Nanobody mutations at the histidine face of HPr

A histidine that relays phosphate during bacterial sugar uptake marked this site on the phosphocarrier protein HPr from Actinomycetota. Every structure here was computed, and the verdicts came from predicted interface scores, not measured affinities.

Target sequence: MISKNMVVQAGVGLHARPAAEFSQIAAAAPCEVLVGRIGGAQVKANSPLRLLTLKIKQGEEITVSLNTDDNALAQSLFEKLSTALVDK

Starting nanobody: QVQLVESGGGLVQAGASLRLSCAASGSLAGSKNSFMGWYRQAPGKQRELVAAILSADGETNYADSVKGRFTISRDRAKNMVYLQMNSLKPEDTAVYYCNFNVFISGRSIDSWGQGTQVTVSS

Predicted starting complex, target first:
């Protein structure tokens, strides 16, 4: 399990497009992806509706956890996932 | 790529009902992978989630303030999304926006409507 904290910079927070893109990247990943508030309970990130339950606003941090021991895979996934969290 | 037109807003008394409609058009408007929702923004406040629906299985999510009063639904054949708003309160006064998202093969579509005003008088 490899984890990283990320800031949700997108103006709508982890809703709408950010939630849709993040969850589709997570669903396509070769390992399970979990997301939660810092120090909080985590949900599976493979559906945008589960991300909505976290109620993450602009500027808040999340912990992203990957069920893998492969550091190269983890770095690649964190980079892809982070692209969903900024405005385009 | 996808255009959204909201309708059904208006001025009503507290306790009344309204039904908002959102017509989606464009080449990807009928996608089964679409994630749609209604958001609202009152003057001086941030835009907030009201309700969302995932087209693939019809699963929904609601803001706590509207649970039991509002119902989101989708007609995929007509590319329509509806928000049935019952037991309206003055606190529901806002501009309501429809949102459409699909993410296919690394490409993202994120469309917003122009908004429809809902005003609830006490």

Numbering ran sequentially along each chain, without an antibody scheme. The site comprised the target's His15 and Ala16, a helix containing Arg17 to Gln24, and another containing Pro48, Leu49 and Leu52. All mutations were in the nanobody, and each design was compared with the parent sequence, meaning the best one so far.

1. The first design had leucine in place of Phe35 in CDR1 and valine in place of Ser108 in CDR3. Phe35 had packed against the target's Ala16, Ala20, Pro48, Leu49 and Leu52, while Ser108 had hydrogen-bonded to its Glu21. The pair was predicted to bind better and became the parent sequence. Leu35 kept only the Pro48 contact, and Val108 rested on HPr's Ala20 and Glu21. New nonpolar packing may have helped, but this comparison could not separate the mutations.

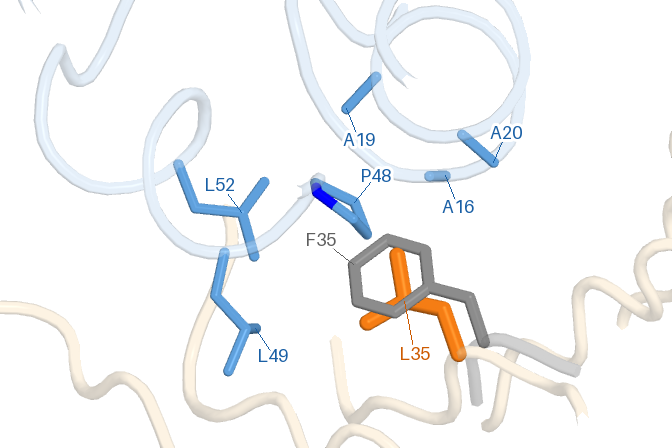
Leucine in place of Phe35 near HPr's Ala16, Ala20, Pro48, Leu49 and Leu52, with the old side chain gray, the new one orange and target residues blue. Dashes in these pictures mark polar contacts in a single prediction; the discussion ignores those that don't recur across predictions.

2. Next came phenylalanine in place of Ser31, a CDR1 residue with no steady target contact. The mutation was predicted to be neutral and was not kept. The ring found no lasting partner either, probably because it lay too far from HPr.

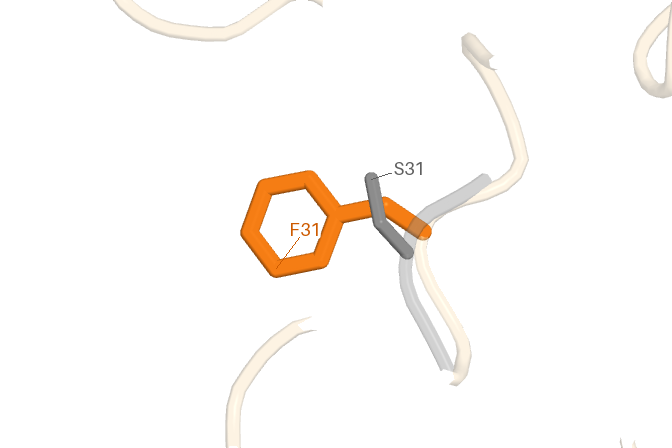
Phenylalanine in place of Ser31, with no target residue close enough to draw.

3. This design put asparagine in place of Phe103, whose CDR3 ring had lain against the target's Ala20 and Gln24. Predicted affinity decreased sharply. Asn103 reached only Gln24, and new contacts elsewhere did not compensate. A small polar amide was likely a poor substitute for a broad ring covering the helix.

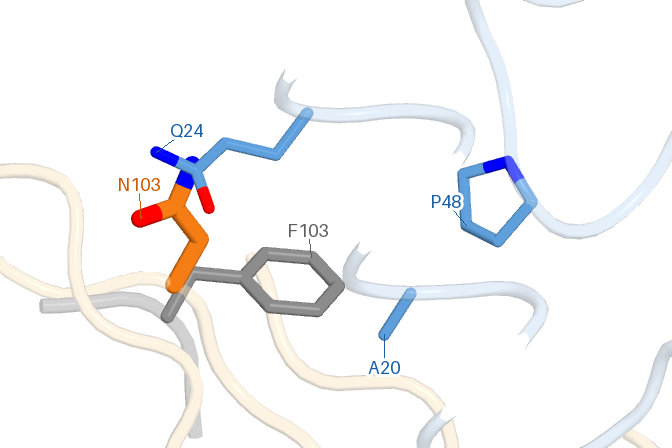
Asparagine in place of Phe103, beside HPr's Ala20, Gln24 and Pro48.

4. Serine went in place of Asn101 in CDR3, which had hydrogen-bonded to the backbone of HPr's Arg17 and packed on its Ala20. The design was inferior by the score. Ser101 preserved the bond but lost the packing, suggesting that side-chain shape mattered here along with hydrogen bonding.

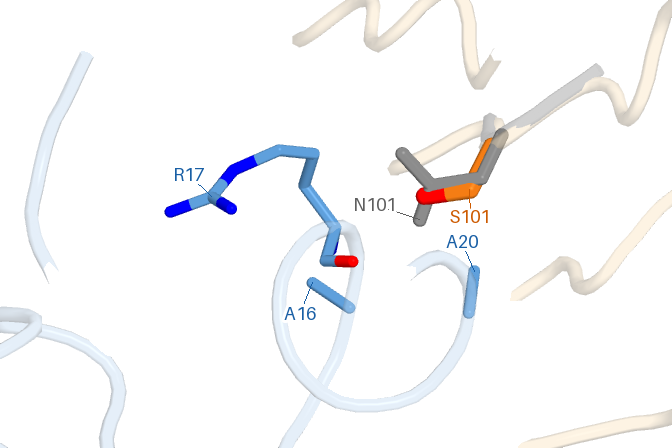
Serine in place of Asn101, beside HPr's Ala16, Arg17 and Ala20.

5. In CDR2, serine was tried in place of Ala52, which had just grazed the target's Leu49 and Leu52. This was predicted to be strongly deleterious. No reliable binding pose emerged, so there were no new contacts to interpret. One possibility was that a hydroxyl fitted badly in the tight, greasy space beside the two leucines.

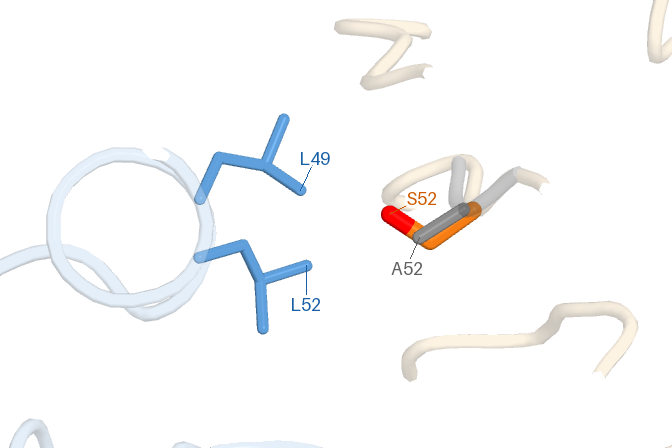
Serine in place of Ala52, laid onto the parent pose near HPr's Leu49 and Leu52.

6. Alanine in place of Val108 shortened the side chain that had packed on the target's Ala20 and Glu21. The design was predicted to bind worse. Ala108 touched HPr's Arg17 instead, and its single methyl group probably covered less of the helix than branched valine had.

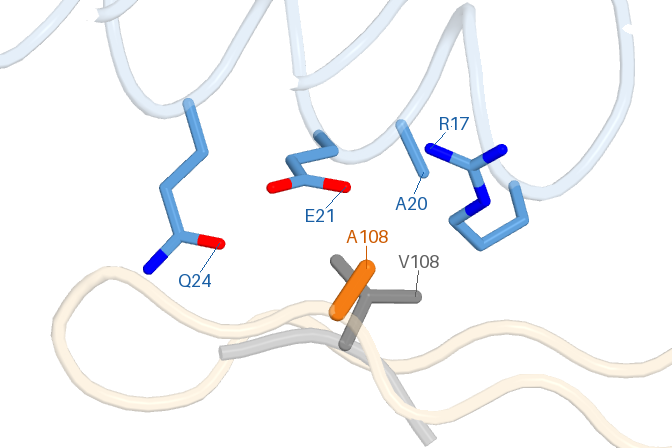
Alanine in place of Val108, beside HPr's Arg17, Ala20 and Glu21.

7. Two CDR3 mutations came together: isoleucine in place of Asn99, which had brushed HPr's Ala16, and asparagine in place of Val108, which had covered its Ala20 and Glu21. The combination was far inferior by the score, and the model could not place it with confidence. Crowding near Ala16 or loss of valine's nonpolar surface could each have contributed.

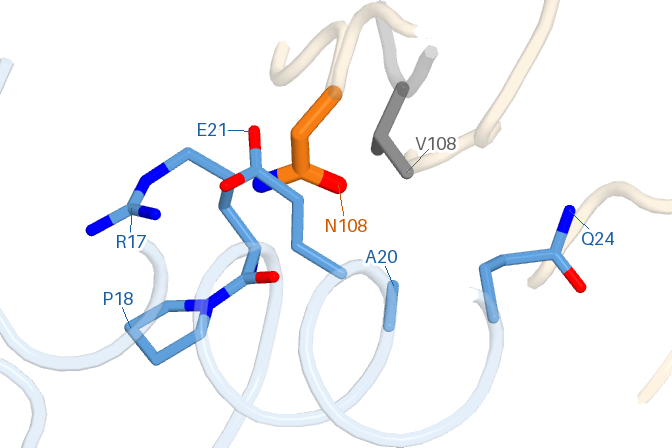
Asparagine in place of Val108, laid onto the parent pose near HPr's Arg17, Ala20 and Glu21.

8. Another pair put alanine in place of Asn99 and lysine in place of Asn101. The former asparagine had skimmed the target's Ala16, while the latter had bonded to its Arg17 backbone and touched Ala20. Predicted affinity decreased greatly, leaving no dependable pose. A long, positive lysine may have been unwelcome beside Arg17, although the alanine's share remained unknown.

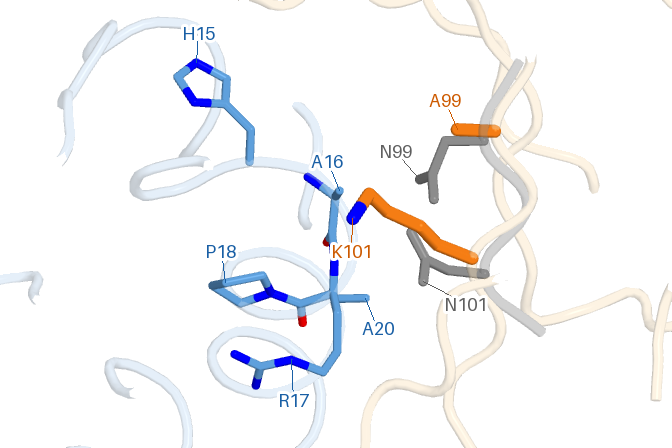
Lysine in place of Asn101 and alanine in place of Asn99, laid onto the parent pose near HPr's Ala16, Arg17 and Ala20.

9. Phenylalanine in place of Leu54 enlarged a CDR2 side chain that had rested on the target's Leu49. The design was predicted to bind much worse. Phe54 touched both Pro48 and Leu49 of HPr, while the nanobody's own Leu49 lost contact with the target's Leu52. The rigid ring may have nudged the surrounding interface out of register.

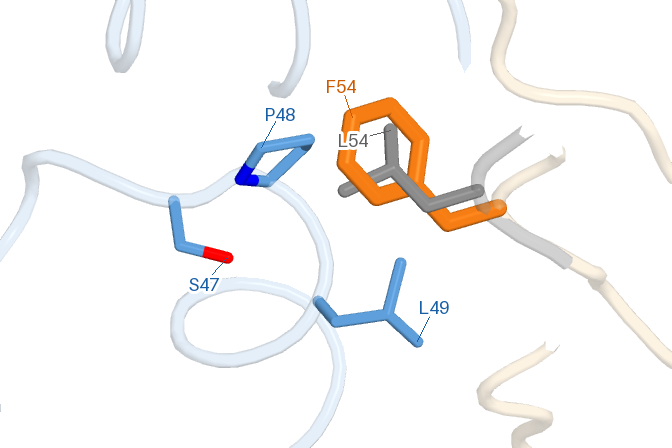
Phenylalanine in place of Leu54, beside HPr's Ser47, Pro48 and Leu49.

10. This design combined arginine in place of Leu35, which had packed on HPr's Pro48, with valine in place of Ala52, at the fringe of its Leu49 and Leu52. The pair was predicted to be highly deleterious, and its placement on HPr was uncertain. Burying a charge in that nonpolar patch would be costly, and valine may have needed more room than alanine, but neither was tested alone.

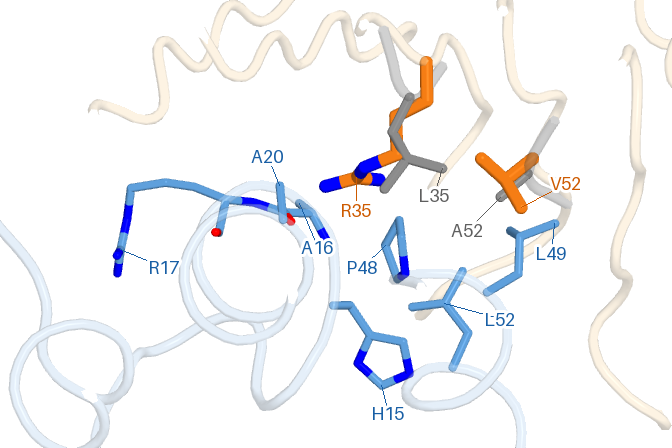
Arginine in place of Leu35 and valine in place of Ala52, laid onto the parent pose near HPr's Ala16, Pro48, Leu49 and Leu52.

11. Asparagine in place of Leu35 accompanied aspartate in place of Val108, altering the residues that had met the target's Pro48 and its Ala20 and Glu21, respectively. By the score, the design was far inferior. The nanobody adopted a different pose, with Asn35 on HPr's Leu49 and Asp108 forming salt bridges to its Lys44 and Arg50. Lost nonpolar packing, or repulsion from Glu21, may have disfavored the original arrangement.

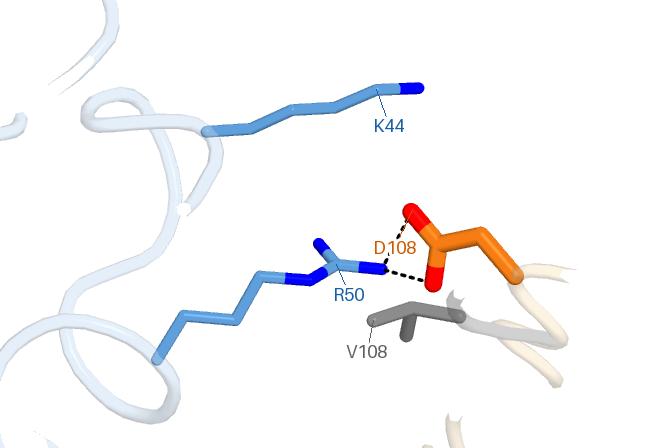
Aspartate in place of Val108 near HPr's Lys44 and Arg50, with the old binder laid onto the new pose.

12. Glycine went in place of Asp110, a CDR3 residue that had leaned against the target's Arg17 without a salt bridge. Predicted affinity increased, making this the new parent sequence. Gly110 made no steady target contact, and the nanobody's Asn101 lost its packing on HPr's Ala20, so the contacts did not explain the gain. Added loop flexibility or removal of a poorly paired charge were possibilities.

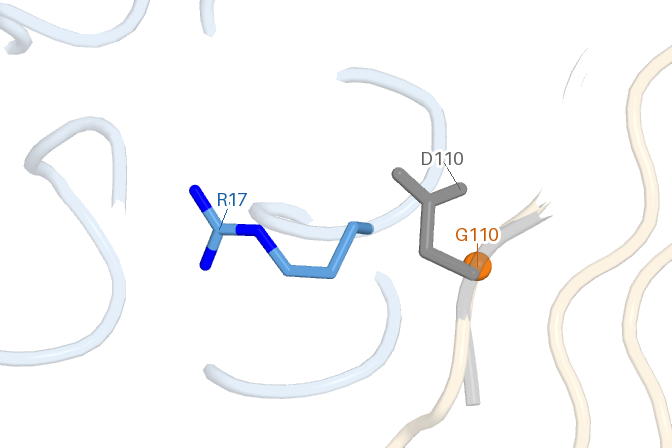
Glycine in place of Asp110, near HPr's Arg17.

13. Tryptophan was placed in CDR2 in place of Asn61, which had packed on the target's Leu52. The mutation was predicted to be severely deleterious. Trp61 lay against HPr's Thr53 instead, as though the indole was too large for the spot beside Leu52.

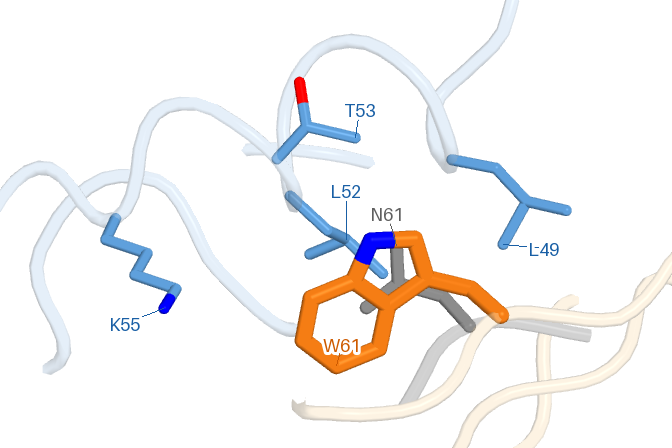
Tryptophan in place of Asn61, near HPr's Leu52, Thr53 and Lys55.

14. This design had phenylalanine in place of Leu35, whose partner had been HPr's Pro48. It was superior by the score and became the parent sequence. The ring spanned the target's Ala16, Pro48, Leu49 and Leu52, apparently filling the space between the helices more fully. Because this restored the starting residue, it suggested that Val108 had supplied the gain in the first design, although Gly110 had since changed the background.

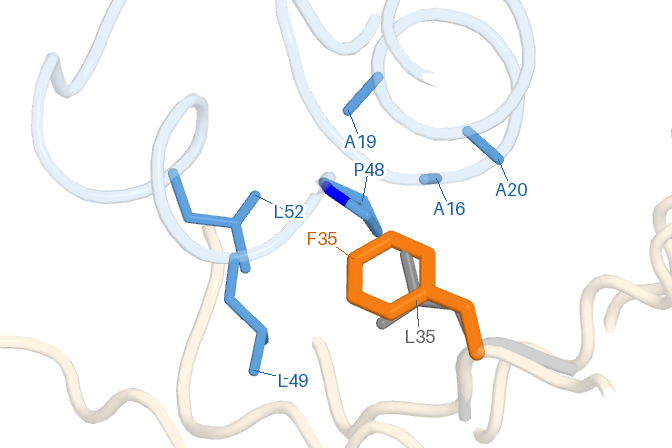
Phenylalanine in place of Leu35, among HPr's Ala16, Pro48, Leu49 and Leu52.

15. Glutamine in place of Asn101 was paired with valine in place of Ile104 in CDR3. Asn101 had bonded to the target's Arg17 backbone and packed on its Ala20, while Ile104 had only brushed its Gln24. The design was predicted to bind far worse. Gln101 touched HPr's Ala16, Arg17 and Ala20 without the hydrogen bond, and Val104 had no steady contact. The extra methylene may have misplaced the amide, though its effect was not isolated.

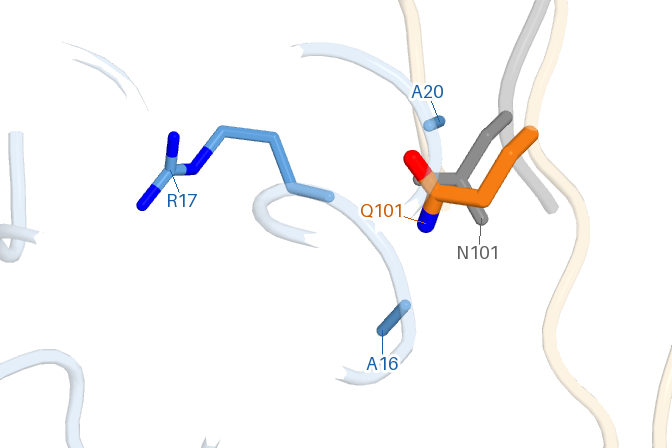
Glutamine in place of Asn101, beside HPr's Ala16, Arg17 and Ala20.

16. Alanine in place of Ile104 came with lysine in place of Arg107, also in CDR3. Ile104 had grazed the target's Gln24, and the backbone of Arg107 had hydrogen-bonded to it. Predicted affinity was essentially unchanged, so the parent sequence stayed. Both contacts survived, presumably because neither depended much on the side chain.

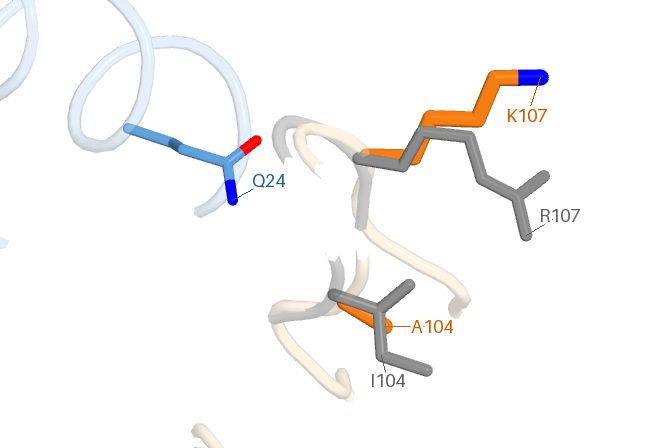
Lysine in place of Arg107 and alanine in place of Ile104, near HPr's Gln24.

17. Threonine in place of Asn101 was combined with leucine in place of Ile104, changing the partner of HPr's Arg17 backbone and Ala20 and a marginal neighbor of its Gln24. Predicted affinity decreased steeply. Thr101 lost the hydrogen bond and made only glancing contacts, while the Leu104 backbone bonded to Gln24. The nanobody's Phe35, Asn99 and Phe103 also lost packing. Since position 104 had tolerated alanine, threonine was the likelier cause, though this remained an inference.

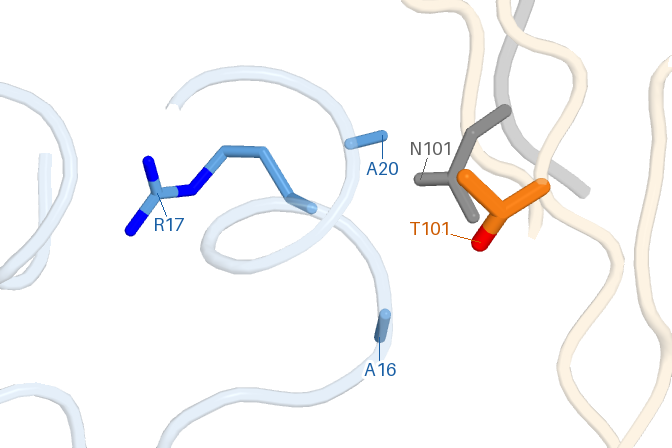
Threonine in place of Asn101, beside HPr's Ala16, Arg17 and Ala20.

The best overall was design 14, which was predicted to bind far better than the starting nanobody and had a confidently modelled interface. It differed from the start only by valine in place of Ser108 and glycine in place of Asp110.

Final sequence: QVQLVESGGGLVQAGASLRLSCAASGSLAGSKNSFMGWYRQAPGKQRELVAAILSADGETNYADSVKGRFTISRDRAKNMVYLQMNSLKPEDTAVYYCNFNVFISGRVIGSWGQGTQVTVSS

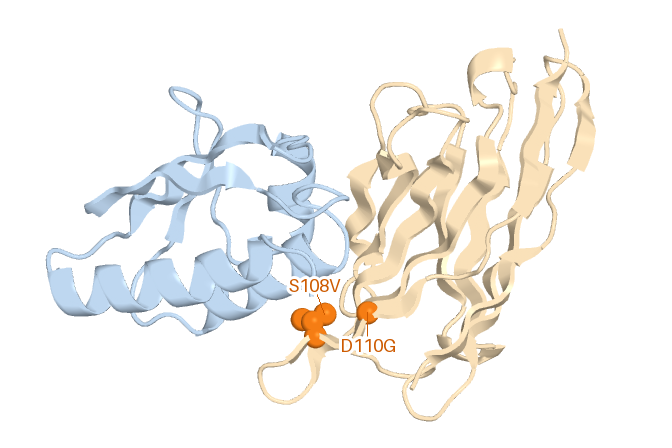
The final complex, with HPr pale blue, the nanobody pale orange and the side chains that differ from the start as orange spheres.

For this target, the predictions favored closely fitted nonpolar cover. That meant the binder's Phe35 across HPr's Ala16, Pro48, Leu49 and Leu52, with Phe103 and Val108 along the helix bearing HPr's Ala20, Glu21 and Gln24. Asparagine was preferred at binder position 101, where it bonded to the target's Arg17 backbone, and glycine beat aspartate at 110. Around these, the framework's Tyr39, Leu49 and Trp112 packed near the target's His15 and Ala16, and Asp64 formed a salt bridge with its Lys55, although none of the four was varied.

The predictions also favored keeping the binder's Ala52 small and nonpolar, and avoiding bulky rings at 54 and 61. Designs that introduced polar or charged side chains at 35, 103 or 108 fared poorly, as did every design that replaced Asn101, though several carried a second mutation. Positions 31, 104 and 107 appeared more forgiving.